Antibody substitutions against the chaperone NapD

The surface of NapD that this antibody covers consists mostly of β-strands, bordered by short stretches of helix and loop. It mixes hydrophobic side chains, charged groups and exposed backbone. The target is a chaperone from Pseudomonadota, and the binder is an Fv, made of heavy and light variable domains. All structures and outcomes here are computed rather than measured, so each statement about binding is a prediction from a modelled interface.

Target sequence: MNIASLVVRAKPEDFAVVHDFLKQVPGVEVQGESLETGRIVVTVEDGEGWSVTDSILKVNLGPRVQGVTLAYEYTDEGLENLEA

Starting design: VH: QVQLVESGGGVVRPGRSLRLSCAASGFTFSSYRMNWVRQAPGKGLEWVAYISDDSSRIYYRDSVKGRFTISRDDSKNTLYLQMNSLRTEDTAVYYCARNGSVEIGPWTFHAGLDVWGLGTTVTVSS VL: DIVMTQSPLSLSVTPGEPASISCRSSQSLLFFDDIYLLDWYLQKPGHSPQLLIYLASKRDSGVPDRFSGSGSGTEYTLKISRVEAEDVGVYYCMQSIRTPHTFGQGTKLEIK

Backbone model:
Amino acid sequence: MNIASLVVRAKPEDFAVVHDFLKQVPGVEVQGESLETGRIVVTVEDGEGWSVTDSILKVNLGPRVQGVTLAYEYTDEGLENLEA
Amino acid sequence: QVQLVESGGGVVRPGRSLRLSCAASGFTFSSYRMNWVRQAPGKGLEWVAYISDDSSRIYYRDSVKGRFTISRDDSKNTLYLQMNSLRTEDTAVYYCARNGSVEIGPWTFHAGLDVWGLGTTVTVSS
Amino acid sequence: DIVMTQSPLSLSVTPGEPASISCRSSQSLLFFDDIYLLDWYLQKPGHSPQLLIYLASKRDSGVPDRFSGSGSGTEYTLKISRVEAEDVGVYYCMQSIRTPHTFGQGTKLEIK
Repeated sequence: MNIASLVVRAKPEDFAVVHDFLKQVPGVEVQGESLETGRIVVTVEDGEGWSVTDSILKVNLGPRVQGVTLAYEYTDEGLENLEA
Repeated sequence: QVQLVESGGGVVRPGRSLRLSCAASGFTFSSYRMNWVRQAPGKGLEWVAYISDDSSRIYYRDSVKGRFTISRDDSKNTLYLQMNSLRTEDTAVYYCARNGSVEIGPWTFHAGLDVWGLGTTVTVSS
Repeated sequence: DIVMTQSPLSLSVTPGEPASISCRSSQSLLFFDDIYLLDWYLQKPGHSPQLLIYLASKRDSGVPDRFSGSGSGTEYTLKISRVEAEDVGVYYCMQSIRTPHTFGQGTKLEIK
């Protein structure tokens, strides 16, 4: 199971357009925002019919998105290897 | 006063349906993410379903997928849970709960379940 | 699914003494910066659950300052500095970083 958190940058006036787009990307959940700094923080989880990687790519291509930074990434593979 | 009130619980046989309602007041319902959480008699809390503020995100626990449908009607300030094909293991008190919001520095984050209803009891027995 | 494991499952505390409840997650709950998507709830006997702590360490409005939350990664702690009679009930941790959202089994706190 994979999950990532992303910082999405946009102009404050474009937040409505960016939010509408982000709501269409599978596995993406908006968790917070800062109008002051032009940032939206989201989680992306995998699910049936989509992958974290594909959804991250879609977020990068969103209208009015100025940039995307991967904040954190978590995988069960790393935890399973440590436990085994 | 911020308040959530559930209704629609009852006693039904397995295989039947019930529709739960949760009436919200004292806040802008359309701005909040909503959840159903249940508690079987003598047991712990179990998350059931989630719906985002604009209904663009809907999630269920696996044991209810395909049988339960969460929905909201923002014009009526009401959250719903349609429960079909009920099973004895669905017997529980059902709570509606909203996700709160918090400001930390320049950020606004979605936060924990800050308002809960009183619950409505669903009993599924033969 | 992320498994949430609480310990102890039950404790008995003399009024005025501290109490500590642990919650361990099967994976990290770190979301952003030093923010962890971990909540603590109290369910008093006969009542609905109520939020105590969100984002691992932030007290909800109206929650007494004798309650504090801490932790990071996969391990979290709820502390009550001086237990009072009104603190009796079952305490639950919950993660919301990944669906399905999951609770711990609960920790019942009683007064000796």

Binder residues carry H: for the heavy chain or L: for the light chain, and residues without a prefix belong to NapD. Numbering runs sequentially along each chain and follows no antibody scheme. Each mutant is made from the best design so far and compared with it.

1. What does L:p.Arg98Phe do in CDR-L3? Predicted affinity stays about the same. The arginine forms a salt bridge with Asp46, hydrogen-bonds to the Asn2 backbone and lies against Ile3 and Glu45. Phenylalanine gives up the polar bonds and rests on Ile3 and Tyr74, while L:Ile97 loses touch with Ile3. The new aromatic contact may offset these losses. The starting design is kept.

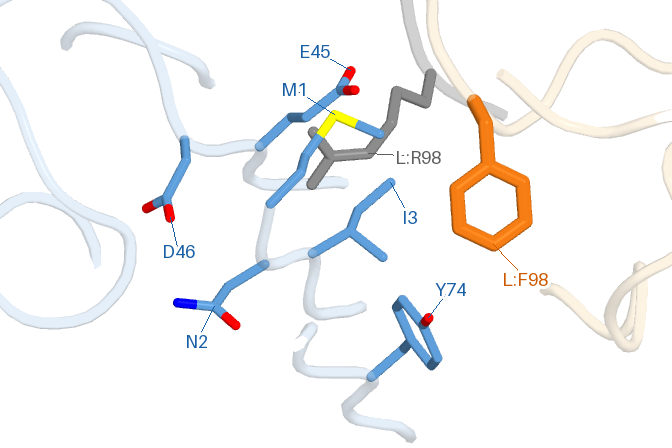
L:p.Arg98Phe, with the old side chain in gray, the new one in orange and target residues, including Asn2, Ile3, Glu45, Asp46 and Tyr74, in blue. Throughout, dashed lines are the polar contacts of just the one model drawn; the discussion ignores those that don't recur across predictions.

2. How does L:p.Leu30Phe fare in CDR-L1? It is predicted to strengthen binding. Both side chains lean on Tyr72, but a flat ring may fit against the tyrosine better than a branched chain does. Elsewhere, L:Phe31 reaches Val42 and L:Arg98 gains a salt bridge with Glu45. This mutant becomes the best design so far.

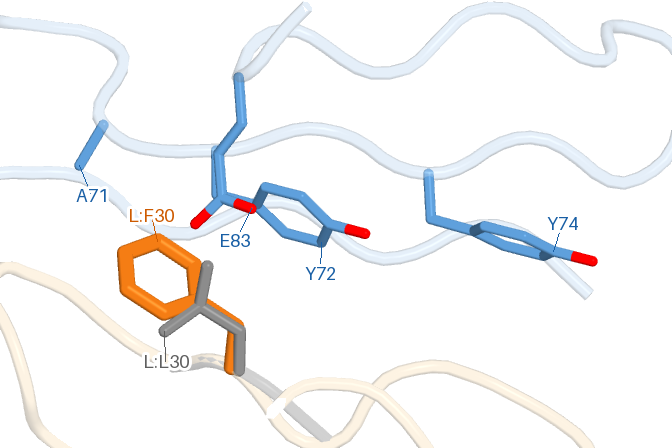
L:p.Leu30Phe beside target residues Ala71, Tyr72 and Tyr74.

3. Does exchanging isomers in CDR-L1, with L:p.Leu37Ile, make a difference? The modelled interface deteriorates. Leucine only grazes Gln31 and Thr43, and isoleucine makes no lasting contact with NapD. The L:Phe31 contact with Val42 and the L:Arg98 salt bridge with Glu45 both disappear, which suggests that this position helps to arrange its neighbours. Leucine stays.

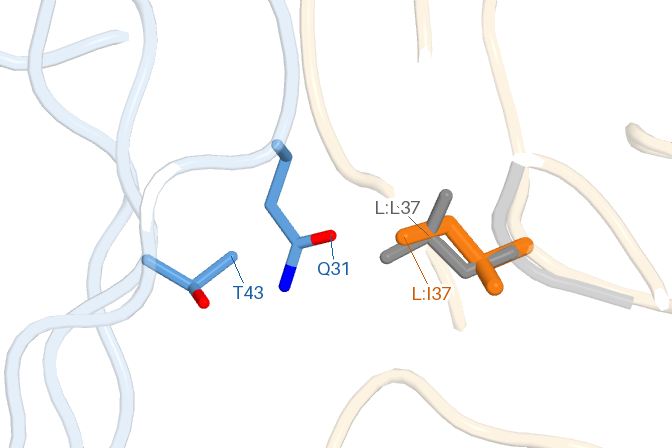
L:p.Leu37Ile with the target's Gln31 and Thr43.

4. What follows from H:p.Arg57Leu in CDR-H2? Predicted affinity decreases sharply. The arginine lies along Lys23 and hydrogen-bonds to the backbone of Leu22, Lys23, Val25 and Val28, where a helix runs through a loop into a strand. Exposed carbonyl oxygens at a helix end suit a positively charged hydrogen-bond donor. Leucine touches Glu29 but cannot make these bonds, which probably explains the loss. The substitution is dropped.

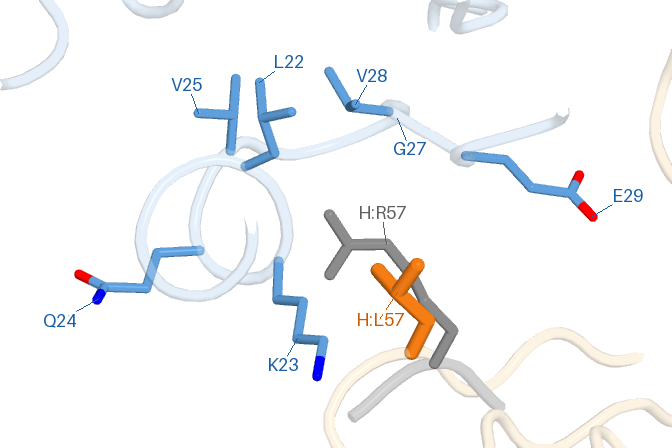
H:p.Arg57Leu with target residues including Leu22, Lys23, Val25, Val28 and Glu29.

5. How does the design respond to H:p.Ser101Ile in CDR-H3? The calculation favors it. Neither residue is in steady contact with the target, so direct contacts do not explain the gain. H:Phe109 now meets Val41, L:Gln27 hydrogen-bonds to Asn2, and L:Arg98 settles against Asn2 while losing its Met1 contact and Glu45 salt bridge. An effect on the shape of the loop is possible. The isoleucine is carried forward.

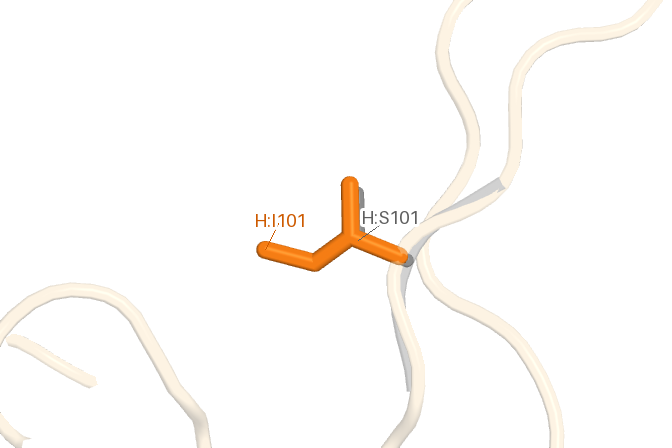
H:p.Ser101Ile, with no target residue near enough to be drawn.

6. What happens when L:p.Leu37Ser puts a small polar residue into CDR-L1? Binding is predicted to weaken. Serine loses the leucine's faint contact with Gln31 and Thr43. Despite some gains elsewhere, H:Phe109 leaves Val41, and H:Ser56 and H:Arg57 no longer press against Lys23. Since isoleucine is also disfavored, leucine's particular shape seems to matter, and it is retained.

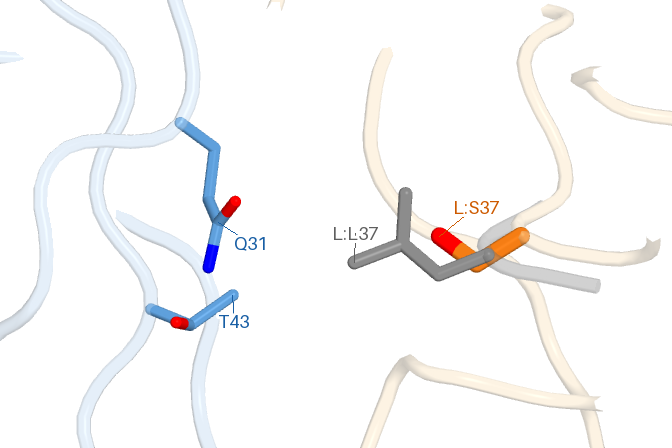
L:p.Leu37Ser near Gln31 and Thr43 of NapD.

7. What is the effect of H:p.Thr108Leu in CDR-H3? The calculation shows no clear preference. Both residues pair with Glu33 through a hydrogen bond between backbones, which needs no particular side chain. L:Tyr36 gains a hydrogen bond to Glu73, and H:Phe109 loses its contact with Val41. The best design so far keeps threonine.

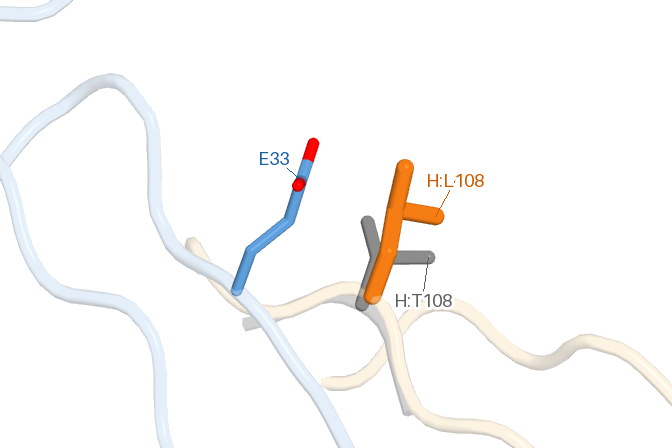
H:p.Thr108Leu alongside the target's Glu33.

8. How does trimming a CDR-L1 ring with L:p.Phe31Ala turn out? Predicted affinity is essentially unchanged. Phenylalanine covers Ser5, Gln31, Val41, Val42 and Thr43, whereas alanine keeps only the hydrogen bond from its backbone to Ser5. Among other shifts, L:Leu37 closes on Gln31, perhaps compensating in part. For all the surface it touches, the ring appears to bring little net benefit. The alanine is not adopted.

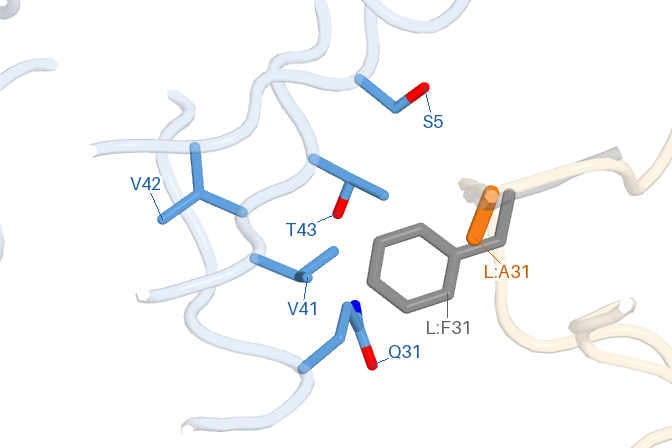
L:p.Phe31Ala with target residues Ser5, Gln31, Val41, Val42 and Thr43.

9. What does H:p.Arg33Asn do in CDR-H1? It is strongly disfavored by the calculation. Arginine forms a salt bridge with Glu29 and a hydrogen bond to the Val30 backbone. The shorter, neutral asparagine makes neither and merely brushes Glu29. This part of the strand seems to call for both reach and positive charge, and arginine remains.

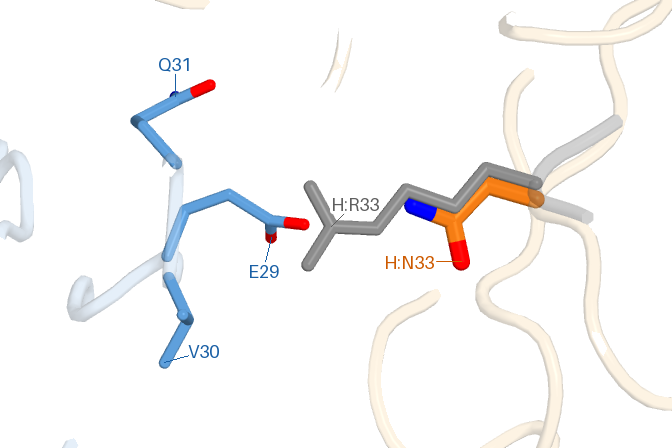
H:p.Arg33Asn beside Glu29, Val30 and Gln31 of the target.

10. What comes of combining H:p.Arg57Gly in CDR-H2 with H:p.His110Gln in CDR-H3? The modelled interface deteriorates greatly. Glycine loses the arginine's bonds to the backbone around the helix end and hardly reaches Glu29, whose hydrogen bond with H:Tyr50 passes to H:Tyr59. Glutamine preserves both the histidine's backbone pairing with Gln31 and its packing there. Mutant 4 makes the missing arginine the likelier cause, although this pair does not separate the two effects. Neither substitution is kept.

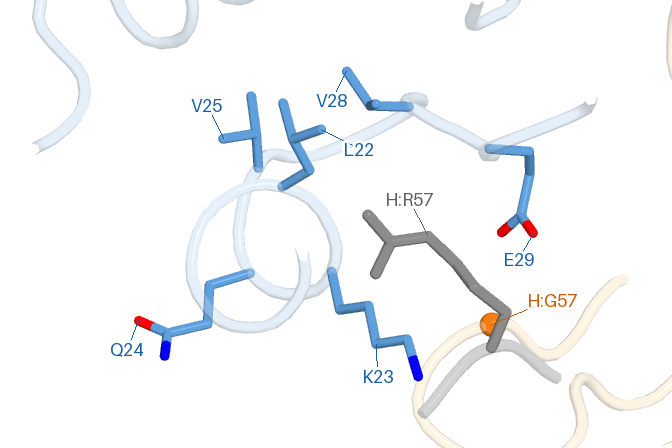
H:p.Arg57Gly with target residues including Leu22, Lys23, Val25 and Val28.

11. Does it matter if L:p.Arg98Lys swaps one basic residue for another in CDR-L3? Predicted binding holds about level. Lysine keeps the salt bridge with Asp46 and the contacts with Asn2 and Glu45, losing the hydrogen bond to the Asn2 backbone. Together with the phenylalanine of mutant 1, this points to a tolerant position. Arginine stays in place.

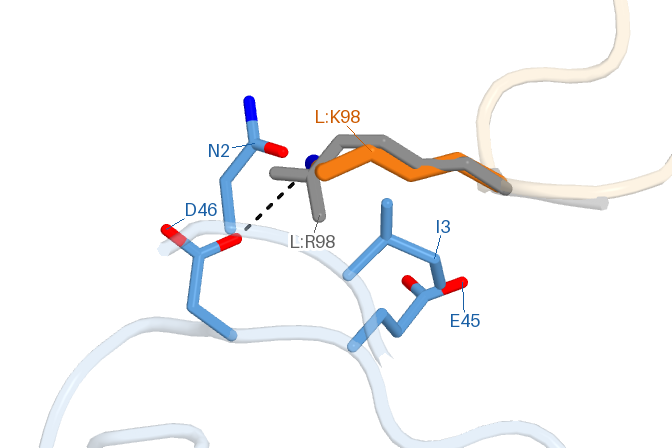
L:p.Arg98Lys among target residues Asn2, Ile3, Glu45 and Asp46.

12. How does a larger ring in CDR-L1, from L:p.Phe30Trp, compare? It is predicted to weaken binding substantially. Tryptophan touches Ala71 and Tyr72 just as phenylalanine does, so its own contacts do not account for the drop. Farther away, H:Phe109 parts from Val41, L:Gln27 loses its hydrogen bond to Asn2, and L:Arg98 no longer rests against Asn2. The bulkier indole may disturb how the antibody sits. Phenylalanine is retained.

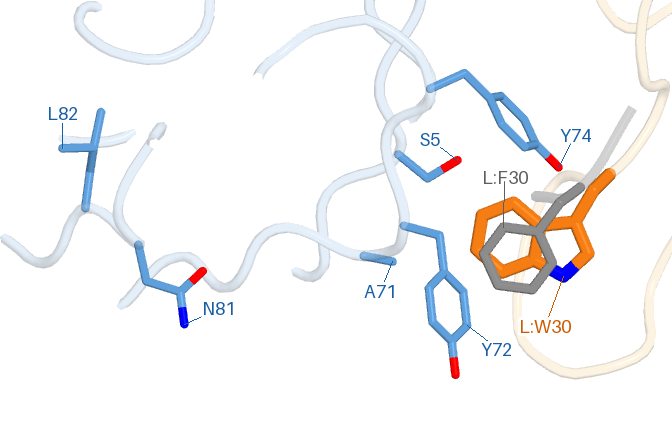
L:p.Phe30Trp with target residues including Ser5, Ala71, Tyr72 and Tyr74.

13. What results from pairing H:p.Asn99Lys in CDR-H3 with L:p.Phe31Leu in CDR-L1? Predicted affinity increases. Neither H:Asn99 nor H:Lys99 holds a steady contact with NapD. L:Leu31 keeps the backbone hydrogen bond to Ser5 and covers a smaller patch than the ring, at Gln31 and Val41. Among the surrounding changes, L:Leu37 replaces H:His110 in packing against Gln31, and L:Gln27 moves from Asn2 to Tyr74. The lysine might act through the shape of CDR-H3, or the leucine might fit more easily, but neither can be credited alone. Both enter the best design so far.

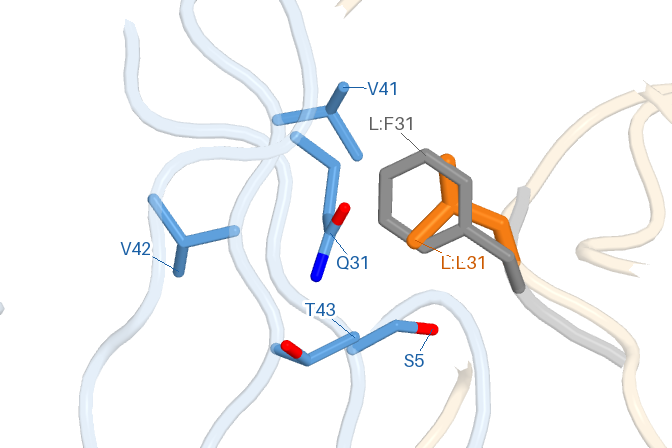
L:p.Phe31Leu with Ser5, Gln31, Val41, Val42 and Thr43 of NapD.

14. How do H:p.Arg33Phe in CDR-H1 and L:p.Ile97Trp in CDR-L3 perform together? The calculation disfavors the pair. Tryptophan extends the isoleucine's contact with Ile3 and Thr43 to Ala4, Ser5 and Tyr72. Phenylalanine loses the Glu29 salt bridge and the bond to the Val30 backbone, although H:Arg57 now forms its own salt bridge with Glu29. In light of mutant 9, losing H:Arg33 is the probable cost, while the tryptophan's own effect remains unknown. Both substitutions are set aside.

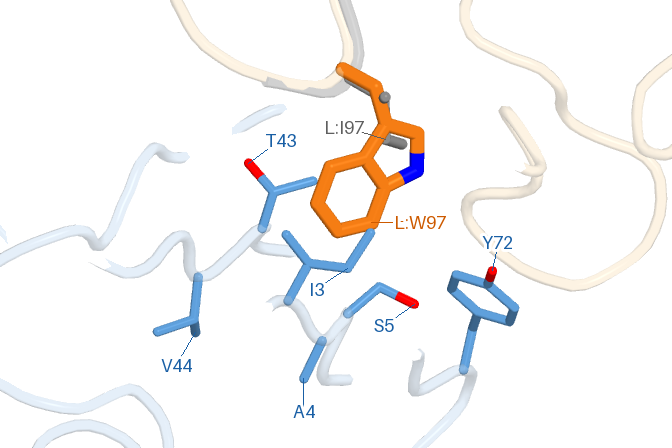
L:p.Ile97Trp with target residues including Ile3, Ala4, Ser5, Thr43 and Tyr72.

15. What happens when L:p.Ser96Gly removes a side chain from CDR-L3? The modelled interface is about as favorable as before. Serine and glycine each just skim Gln31, and no other contact changes, so the hydroxyl seems to contribute little. Serine is kept.

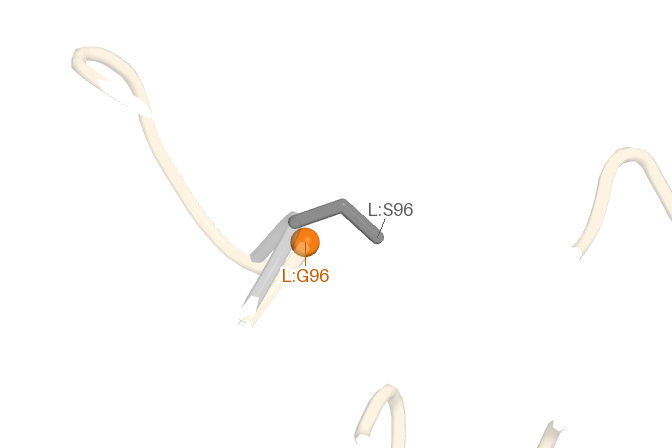
L:p.Ser96Gly, with no target residue close enough to appear.

16. How does L:p.Thr99Asn fare in the same loop? Predicted affinity scarcely moves. Threonine sits against Glu45 and hydrogen-bonds to it through both backbone and side chain, whereas asparagine keeps only the backbone bond. L:Arg98 loses contacts with Asn2 and Glu45 but gains a salt bridge with Asp76. Either the threonine side chain adds little or the rearrangement makes up for it. The best design so far is unchanged.

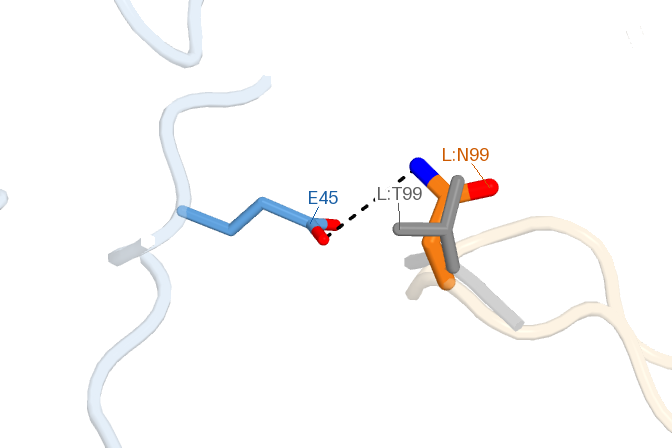
L:p.Thr99Asn next to the target's Glu45.

17. What does adding a ring to CDR-L1 through L:p.Ser28Tyr do? The calculation rates the two designs about equally. Tyrosine lies against Tyr72, as serine already does, and L:Ile97 loses contact with Thr43. The extra bulk finds no new partner, which may be why it brings no gain. Serine remains.

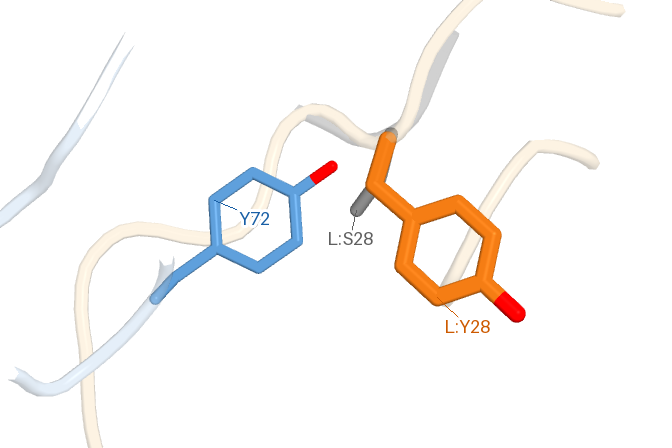
L:p.Ser28Tyr beside Tyr72 of NapD.

18. What is the effect of a hydroxyl added in CDR-L1 by L:p.Phe30Tyr? Binding is predicted to stay much the same. Either ring rests on Tyr72, and the hydroxyl makes no new bond to the target. A single six-membered ring appears to suit this site better than leucine or tryptophan does. Phenylalanine is kept.

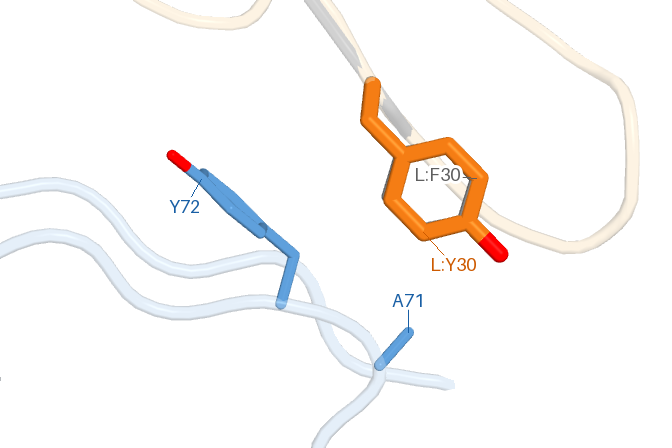
L:p.Phe30Tyr with target residues Ala71 and Tyr72.

The best design overall is mutant 13, which carries H:p.Asn99Lys, H:p.Ser101Ile, L:p.Leu30Phe and L:p.Phe31Leu. Its predicted affinity is far higher than that of the starting design, and its interface is modelled with confidence.

Final design: VH: QVQLVESGGGVVRPGRSLRLSCAASGFTFSSYRMNWVRQAPGKGLEWVAYISDDSSRIYYRDSVKGRFTISRDDSKNTLYLQMNSLRTEDTAVYYCARKGIVEIGPWTFHAGLDVWGLGTTVTVSS VL: DIVMTQSPLSLSVTPGEPASISCRSSQSLFLFDDIYLLDWYLQKPGHSPQLLIYLASKRDSGVPDRFSGSGSGTEYTLKISRVEAEDVGVYYCMQSIRTPHTFGQGTKLEIK

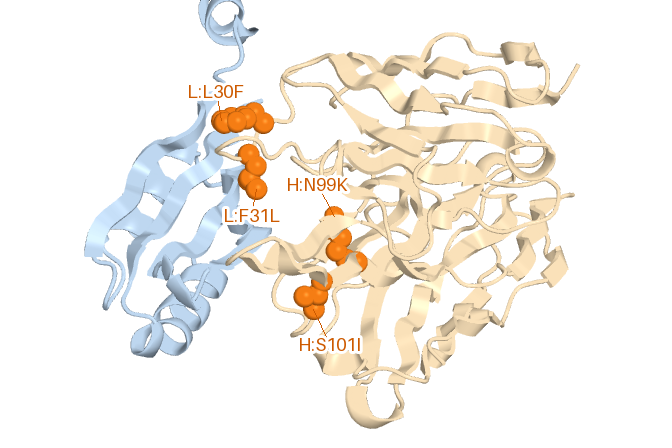
The whole final complex, with NapD in pale blue, the binder in pale orange and the side chains that differ from the start as orange spheres.

Against this face of NapD, the predictions favor long, positively charged hydrogen-bond donors at two heavy-chain positions: H:Arg33 for Glu29 and the Val30 backbone, and H:Arg57 for the backbone around the helix end at Leu22 and Lys23. CDR-H3 pairs its backbone with Gln31 and Glu33 and lays H:Trp107 across the strands, although that tryptophan is never varied. Away from direct contact, the calculation favors H:Ile101, and it favors H:Lys99 in combination with L:Leu31, which lies over Gln31 and Val41.

In the light chain, the predictions prefer a single aromatic ring, L:Phe30 or L:Tyr30, against Tyr72, along with L:Leu37 near Gln31. L:Ser28, L:Ser96, L:Arg98, L:Thr99 and, in the heavy chain, H:Thr108 tolerate the replacements tried, with no predicted gain. The changes to avoid, by the same calculations, are removing H:Arg33 or H:Arg57, replacing L:Leu37 with isoleucine or serine, and enlarging L:Phe30 to tryptophan.